# Exploring a nanobody interface with a BLUF domain-containing protein

The target is a BLUF domain-containing protein from Hyphomicrobiales.

Target sequence: MAVRLVYASKLASGVKSSDIDAIAATSADRNARRGITGILALDGDHVCQILEGPDADVSSLFDTIIKDRRHEGVVELHRTPIDRPRFAGWGMARRPMIDVVMMAYAD

Starting nanobody, numbered sequentially along the chain: DVQLQASGGGSVQAGGSLRLSCVASQNIDDFLLLGWYRQVPGSQRERVALIRRTSTRYAGSVEGRFTISRDNAKNSIYLQMNNLKPEDSAVYYCRAIGRPSYWGQGTQVTVSS

This is the structural model for those sequences.
Amino acid sequence: MAVRLVYASKLASGVKSSDIDAIAATSADRNARRGITGILALDGDHVCQILEGPDADVSSLFDTIIKDRRHEGVVELHRTPIDRPRFAGWGMARRPMIDVVMMAYAD
Amino acid sequence: DVQLQASGGGSVQAGGSLRLSCVASQNIDDFLLLGWYRQVPGSQRERVALIRRTSTRYAGSVEGRFTISRDNAKNSIYLQMNNLKPEDSAVYYCRAIGRPSYWGQGTQVTVSS
Repeated sequence: MAVRLVYASKLASGVKSSDIDAIAATSADRNARRGITGILALDGDHVCQILEGPDADVSSLFDTIIKDRRHEGVVELHRTPIDRPRFAGWGMARRPMIDVVMMAYAD
Repeated sequence: DVQLQASGGGSVQAGGSLRLSCVASQNIDDFLLLGWYRQVPGSQRERVALIRRTSTRYAGSVEGRFTISRDNAKNSIYLQMNNLKPEDSAVYYCRAIGRPSYWGQGTQVTVSS
């Protein structure tokens, strides 16, 4: 039913972290209505994001993310069924890369 | 393909020290993070220490005794293990997490009472 999806990517040339923050802010209401939560790490131009929510909605969002020209080299690192989402807030909760990766690979 | 070559394992008495090394075949800045894991027979690999740039995280059981570090010029990470205990005996693996992720070959650490 619900899934955790983890992906990594690299910001496209010229994209700033403030651009990513703005995208997260404008997406927050739509993602909340879809039951999608998550956290994001941005360290230099490296991106790692954890998305949690209903499988269909997370998958649809990820399809959109893959096509977004503001980053490139999107790789799905991990996809796991979950009983319930664990992250409060969406996308704007920045965490250090080490913490995000640690949570993604906490197996 | 990226290769990670771990070394520095061995046998030591309790209270002793060892230093593990892991050499990557490419620039370690290309990974999201690197770390050390360990495994005893019959168990899953457990996280020991992680490093990203200057940020580090440790398993509670090793904090204060183990130190992870990196040397970008040598494409290497290290694990300094002090005050070793018999329960630290395991095969230690380095890991590079990125797109994609890689495991190194293990190096055995054996701590005698």

All structures and binding outcomes here are computed predictions, not measurements.

## Leucine 32 to aspartate, arginine 57 to asparagine

Q: Binder Leu32 rests against target His46, Met97 and Val101, while Arg57 touches target Ile98 and Met102 and forms a salt bridge with Asp99. What happens when both are replaced?

A: The mutant ranks worse than the starting design, which is kept. It cannot be placed reliably, but putting a charge on a largely nonpolar patch and removing a salt bridge are plausible costs.

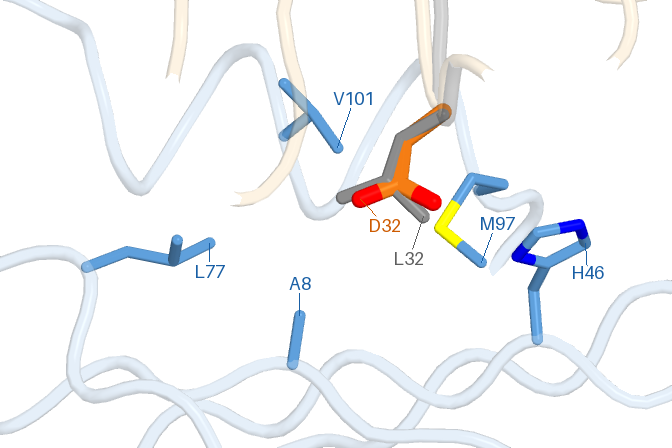
Binder leucine 32 to aspartate near target His46, Met97 and Val101, overlaid on the earlier pose, with the old side chain gray, the new orange and target residues blue. Dashes in these pictures mark polar contacts in a single prediction; a bond that most other predictions lack is treated as absent in the text.

## Leucine 33 to phenylalanine, serine 55 to glycine, arginine 95 to tyrosine

Q: Binder Leu33 contacts target Ile98 and Val101, Ser55 meets target Ile98, and Arg95 grazes target Tyr105. How do two rings and a glycine fare?

A: They are predicted to be damaging. No dependable binding geometry emerges, so crowding by the phenylalanine is only a guess.

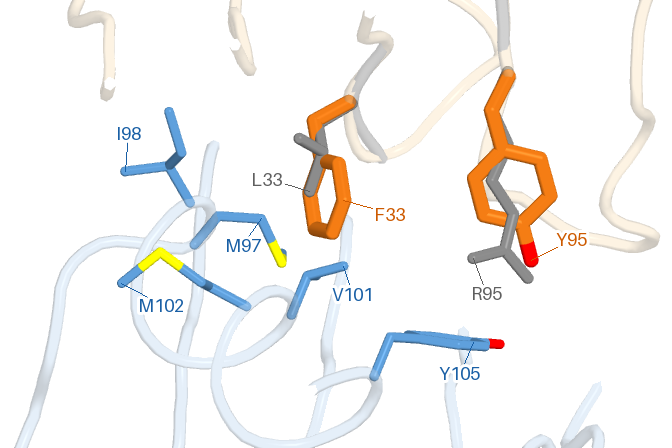
Leucine 33 to phenylalanine and arginine 95 to tyrosine, overlaid near target Ile98, Val101 and Tyr105.

## Leucine 32 to alanine, leucine 33 to isoleucine

Q: Together these binder leucines cover target His46, Met97, Ile98 and Val101. What follows if they change shape but stay nonpolar?

A: Predicted affinity falls. The new contacts are uncertain, though alanine may be too short to cover the same surface.

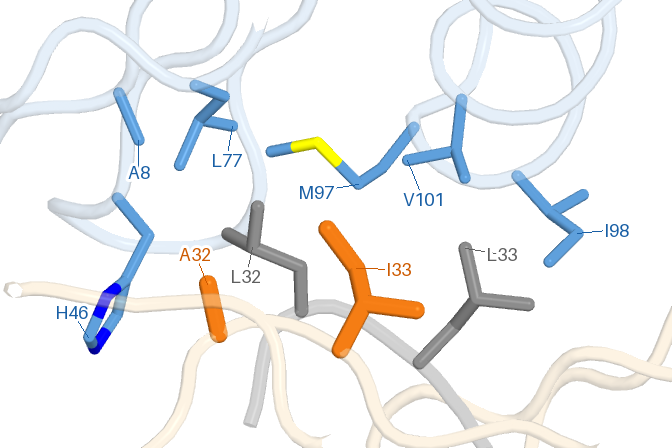
Leucine 32 to alanine and leucine 33 to isoleucine, near target Met97, Ile98 and Val101.

## Leucine 32 to valine, arginine 95 to phenylalanine

Q: Binder Leu32 lies on target His46, Met97 and Val101, and Arg95 brushes target Tyr105. Where does this mutant rank?

A: It ranks lower. Without a trustworthy model of the complex, neither replacement can be singled out.

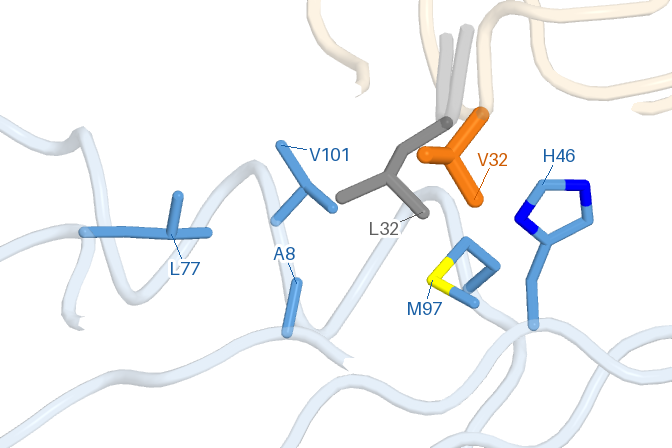
Leucine 32 to valine, overlaid near target His46, Met97 and Val101.

## Threonine 56 to asparagine, arginine 57 to leucine, glycine 98 to glutamate

Q: Binder Thr56 and Gly98 skim target Ile98 and Leu77, respectively, while Arg57 engages target Ile98, Asp99 and Met102. What do these replacements bring?

A: They bring a predicted loss, so the starting design stays. The placement is unresolved, but leucine cannot form a salt bridge with target Asp99, which may contribute.

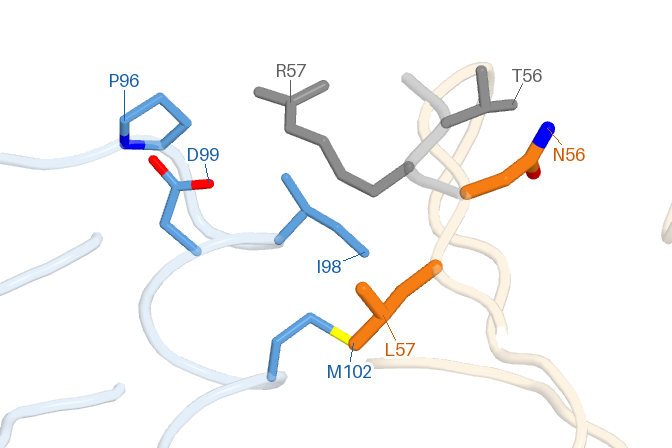
Arginine 57 to leucine and threonine 56 to asparagine, near target Ile98, Asp99 and Met102.

## Leucine 50 to methionine, arginine 57 to lysine

Q: In the binder's second recognition loop, CDR2, both residues touch target Ile98 and Met102, and the arginine pairs with target Asp99. What do two conservative replacements do?

A: The mutant ranks far better and becomes the best design so far. Binder Lys57 keeps the arginine's contacts, Met50 retains target Met102, and binder Arg47 gains a hydrogen bond to the backbone of target Tyr105. The flexible, unbranched side chains may settle more easily against the target helix, though their contributions cannot be separated.

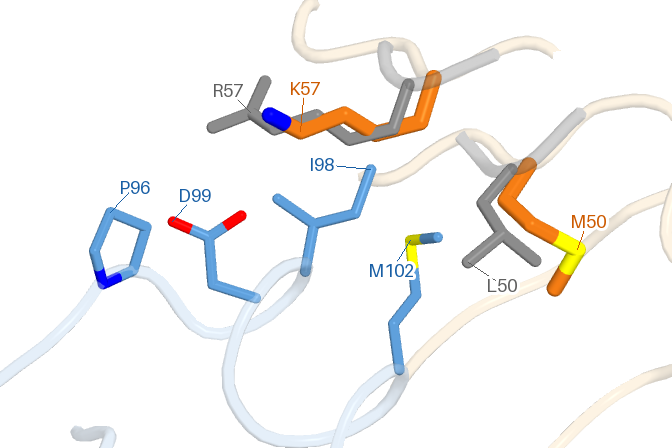
Arginine 57 to lysine and leucine 50 to methionine, near target Ile98, Asp99 and Met102.

## Aspartate 30 to arginine, arginine 52 to histidine, lysine 57 to arginine

Q: Binder Asp30 grazes target His46, Arg52 meets target Met97 and pairs with Asp43, and Lys57 engages target Ile98, Asp99 and Met102. How does rearranging the charges turn out?

A: Predicted affinity drops. Binder Arg30 finds no steady partner, Arg57 preserves the lysine's contacts, and His52 hydrogen-bonds to target Asp43 while touching Met97 and Ile98. Losing the Asp43 salt bridge may matter, as may losing binder Arg47's hydrogen bond and some of Leu32's packing.

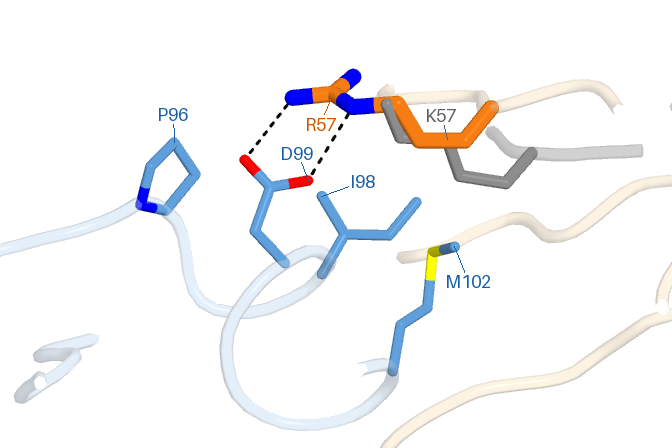
Lysine 57 to arginine, near target Ile98, Asp99 and Met102.

## Leucine 32 to phenylalanine, arginine 95 to glutamate

Q: Binder Leu32 contacts target His46, Met97 and Val101, and Arg95 now leans on target Tyr105. What comes of added bulk and a reversed charge?

A: The result is a large predicted loss. No convincing pose is found, leaving both crowding and electrostatics as possible causes.

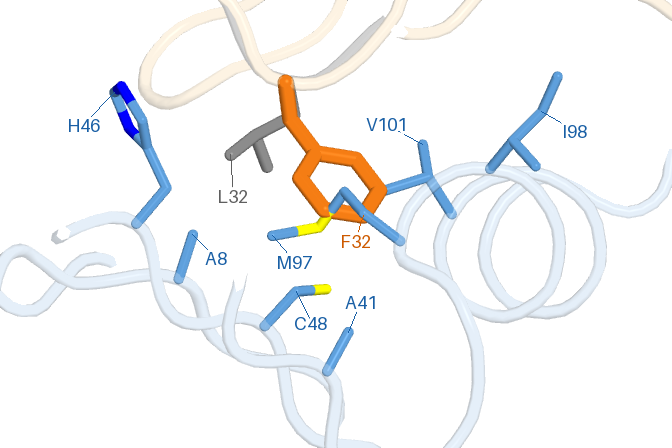
Leucine 32 to phenylalanine, overlaid near target His46, Met97 and Val101.

## Leucine 32 to valine, arginine 52 to phenylalanine, arginine 99 to glutamate

Q: Binder Leu32 touches target His46, Met97 and Val101, and Arg52 engages target Asp43 and Met97. Binder Arg99 meets target Ala8, Ser9 and Val75 and hydrogen-bonds to the Gly73 backbone. What if all three change?

A: The mutant ranks higher, and all three replacements carry forward. The binder shifts, setting Phe52 against target Cys48, Leu77, Met97, Ile98 and Val101. Binder Val32 moves to target His78 and Tyr105, and Glu99 to target His78 and Thr80. Covering the nonpolar patch between strands and helix with a ring probably outweighs the lost salt bridges to target Asp43.

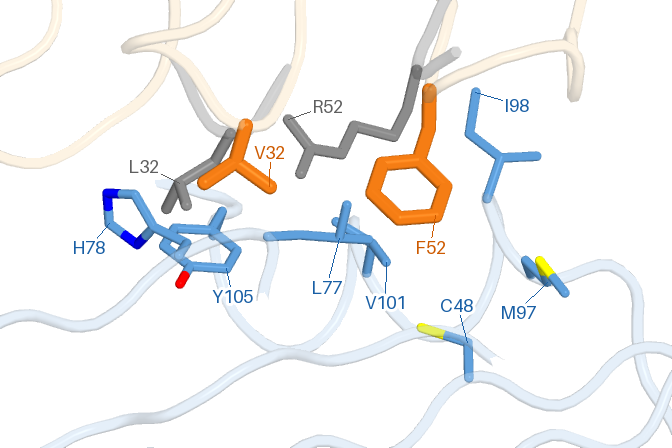
Arginine 52 to phenylalanine and leucine 32 to valine, overlaid in the new pose near target Leu77, His78, Met97 and Tyr105.

## Valine 32 to isoleucine, lysine 57 to arginine, glutamate 99 to glycine

Q: Binder Val32 touches target His78 and Tyr105, Lys57 pairs with target Asp99, and Glu99 meets target His78 and Thr80. How does this combination compare?

A: It ranks far worse. Binder Arg57 keeps the salt bridge, but the pose changes: Ile32 meets target Leu77 and Val101, and the Gly99 backbone hydrogen-bonds to target Tyr105. Binder Phe52 leaves target Cys48, Leu77 and Val101, a likely source of the loss.

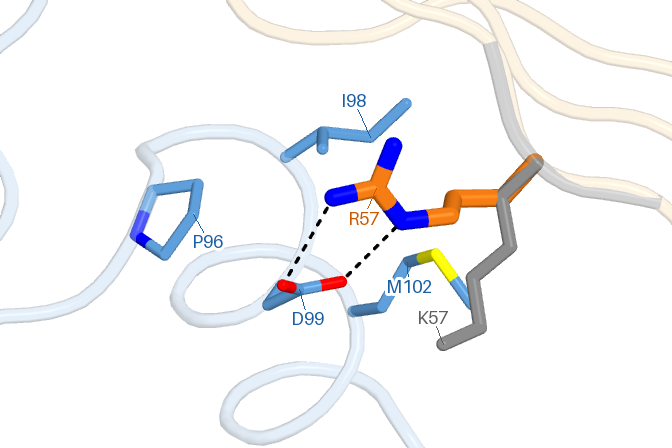
Lysine 57 to arginine, overlaid in the new pose near target Ile98, Asp99 and Met102.

## Valine 32 to isoleucine, lysine 57 to histidine, arginine 95 to glutamate

Q: Binder Val32 sits against target His78 and Tyr105, while binder Lys57 and Arg95 form salt bridges with target Asp99 and Asp107, respectively. What is the effect of replacing them?

A: Predicted affinity falls sharply. The geometry is uncertain, but histidine is mostly neutral and glutamate should repel aspartate, so both bridges are probably compromised.

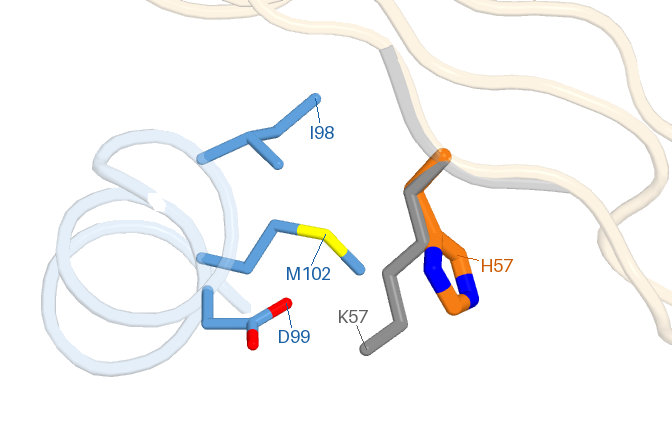
Lysine 57 to histidine, overlaid near target Ile98, Asp99 and Met102.

## Valine 32 to leucine, methionine 50 to leucine, phenylalanine 52 to alanine

Q: Binder Val32 meets target His78 and Tyr105, Met50 touches target Met102, and Phe52 covers the nonpolar patch. How do two original leucines and an alanine perform?

A: They are predicted to be very damaging. The binder repositions, and both leucines regain roughly their starting contacts, while Ala52 only skims target Asp43, Met97 and Ile98. A methyl group probably cannot stand in for the ring.

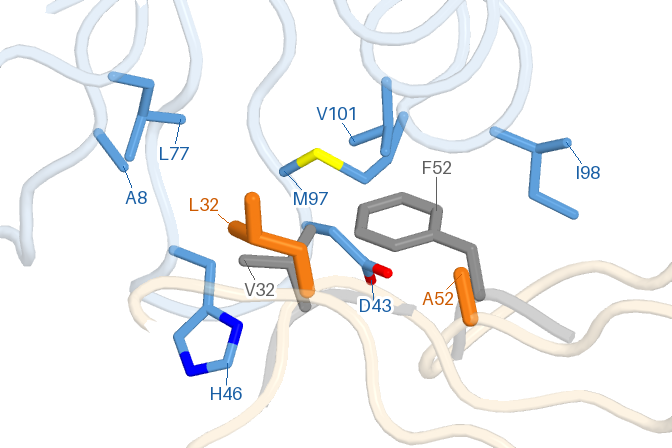
Valine 32 to leucine and phenylalanine 52 to alanine, overlaid in the new pose near target Asp43, His46 and Met97.

## Phenylalanine 52 to leucine, serine 55 to leucine, glutamate 99 to tyrosine

Q: Binder Phe52 occupies the nonpolar patch, Ser55 hydrogen-bonds to the backbone of target Ile98, and Glu99 touches target His78 and Thr80. Where does this mutant land?

A: It ranks much lower, with no reliable placement. Leucine offers neither phenylalanine's flat face nor serine's hydroxyl, and either absence could matter.

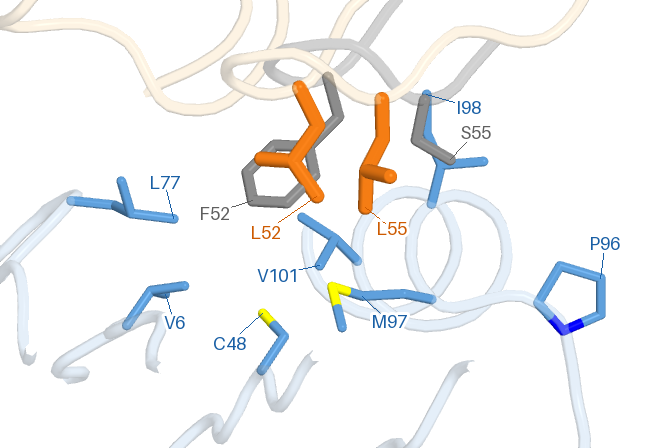
Phenylalanine 52 to leucine and serine 55 to leucine, near target Cys48, Leu77 and Ile98.

## Arginine 53 to lysine, arginine 95 to lysine, serine 101 to methionine

Q: Binder Arg53 lies along target Ala8 and Leu77, Arg95 pairs with target Asp107, and binder Ser101 has no steady partner. What happens when replacements preserve the charges?

A: There is a predicted loss. Binder Lys95 keeps the salt bridge, but Lys53 scarcely reaches target Leu77, and Met101 only brushes target Tyr105 and Asp107. Reduced packing and the disappearance of binder Ser55's hydrogen bond may be responsible.

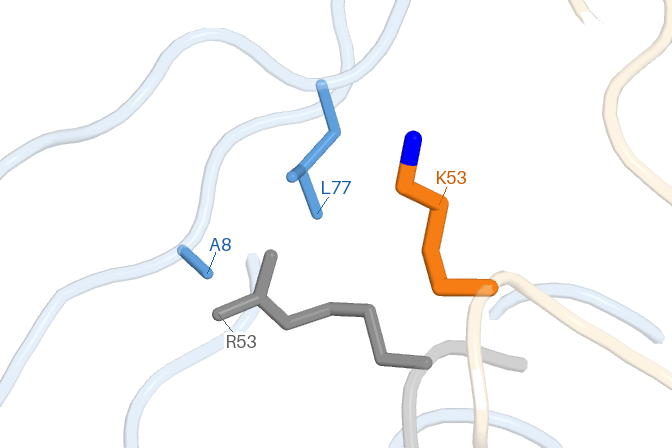
Arginine 53 to lysine, near target Ala8 and Leu77.

## Valine 32 to leucine, phenylalanine 52 to alanine, glutamate 99 to arginine

Q: Binder Val32 and Glu99 both touch target His78, and Phe52 spans the nonpolar patch. How does alanine fare with the other two positions restored?

A: The mutant ranks worse. In a shifted pose, binder Leu32 contacts target His46, Cys48, Met97 and Val101, Arg99 reaches target Val75, and Ala52 meets only target Ile98. The leucine seems not to make up for the missing ring and for lost packing on target Met102.

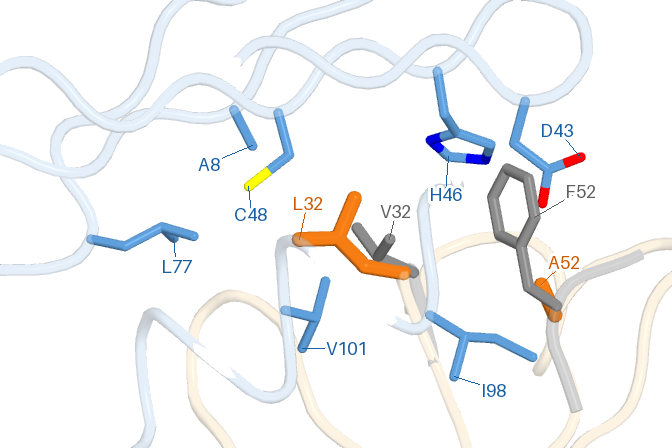
Valine 32 to leucine and phenylalanine 52 to alanine, overlaid in the new pose near target His46, Cys48 and Ile98.

## Methionine 50 to arginine, serine 55 to proline, glutamate 99 to lysine

Q: Binder Met50 contacts target Met102, Ser55 bonds to the backbone of target Ile98, and Glu99 meets target His78 and Thr80. What do two positive charges and a proline do?

A: Predicted affinity drops steeply. No clear pose explains why, but arginine may suit the nonpolar contact poorly, proline restricts the loop, and lysine could repel target Arg4.

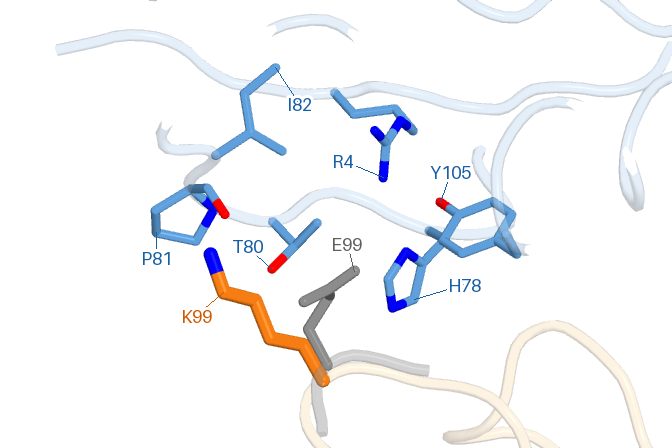
Glutamate 99 to lysine, overlaid near target Arg4, His78 and Thr80.

## Aspartate 30 to glutamate, phenylalanine 52 to glutamine

Q: Binder Asp30 grazes target His78, while Phe52 contacts target Cys48, Leu77, Met97, Ile98 and Val101. What follows from a longer acid and an amide?

A: A large predicted loss follows. Binder Glu30 makes no lasting contact, and the pose shifts as Gln52 hydrogen-bonds to target Asp43, retaining only Met97 and Ile98 of the patch. New polar contacts apparently do not repay the ring's packing.

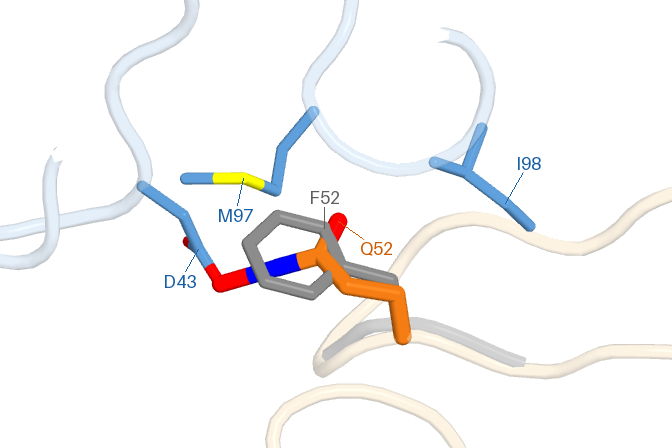
Phenylalanine 52 to glutamine, overlaid in the new pose near target Asp43, Met97 and Ile98.

## Valine 32 to leucine, phenylalanine 52 to isoleucine

Q: Binder Val32 rests on target His78 and Tyr105, and Phe52 on the nonpolar patch. How do other hydrophobic shapes compare?

A: This mutant ranks far lower, and its contacts cannot be assigned with confidence. Since both replacements are nonpolar, shape probably matters at one or both positions.

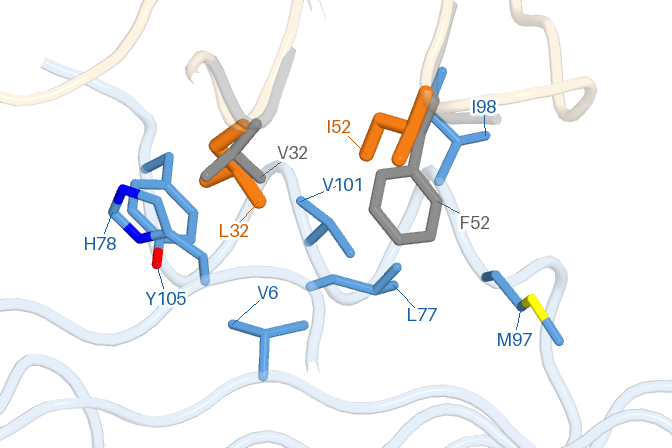
Phenylalanine 52 to isoleucine and valine 32 to leucine, overlaid near target Leu77, His78 and Val101.

## Aspartate 29 to asparagine, aspartate 30 to isoleucine, glycine 98 to alanine

Q: Binder Asp29 and Gly98 have no steady target contact, and Asp30 only brushes target His78. What comes of changing these peripheral residues?

A: The combination is predicted to be advantageous and is kept. Binder Ala98 now meets target His78, and Leu33 gains target Tyr105, while binder Asn29 stays free and Ile30 remains marginal. The added packing may help, as may a less flexible loop or less negative charge, but no replacement is tested alone.

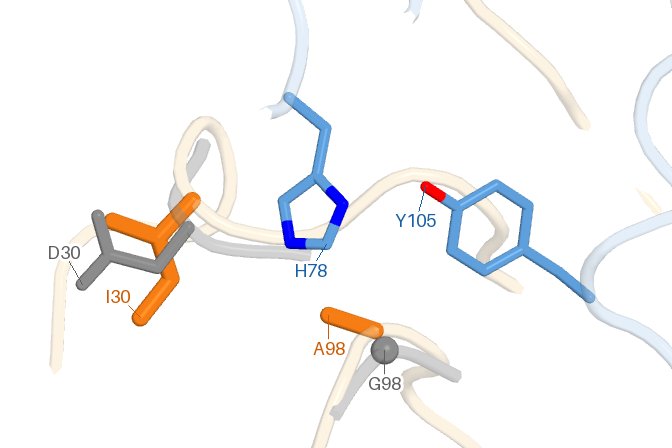
Glycine 98 to alanine and aspartate 30 to isoleucine, near target His78 and Tyr105.

## What the predictions favor

That last mutant is the best overall. It ranks far better than the start, and its predicted interface is moderately confident. It carries Asn29, Ile30, Val32, Met50, Phe52, Lys57, Ala98 and Glu99.

Final sequence: DVQLQASGGGSVQAGGSLRLSCVASQNINIFVLLGWYRQVPGSQRERVAMIFRTSTKYAGSVEGRFTISRDNAKNSIYLQMNNLKPEDSAVYYCRAIAEPSYWGQGTQVTVSS

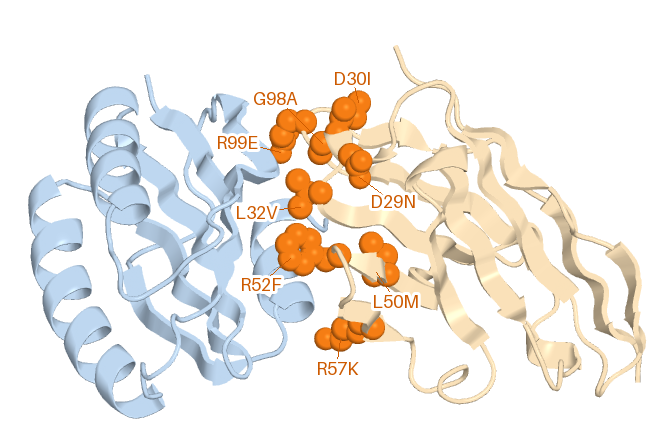
The final complex, with the target pale blue, the binder pale orange and side chains that differ from the start as orange spheres.

The predictions favor a nonpolar center, with binder Phe52 spanning target Cys48 and Leu77 on the strands and Met97, Ile98 and Val101 on the helix. Binder Leu33, Met50 and Ile97 extend that cover over target Met102 and Tyr105. Compact binder Val32 and Ala98 meet target His78, small Ser55 fits beside target Ile98, and long Arg53 reaches target Ala8 and Leu77.

Around this center, the models favor complementary charges: binder Lys57 opposite target Asp99, and binder Glu99, which forms a salt bridge with target Arg4 in the final complex.

Because replacements come in groups, each preference depends on context, and valine at binder position 32 appears in both a predicted loss and a predicted gain. With that caution, the predictions argue against trading the binder's Phe52 for an aliphatic or polar residue, enlarging Val32 once that ring is present, removing the positive charge at position 57, or placing an acid at position 95.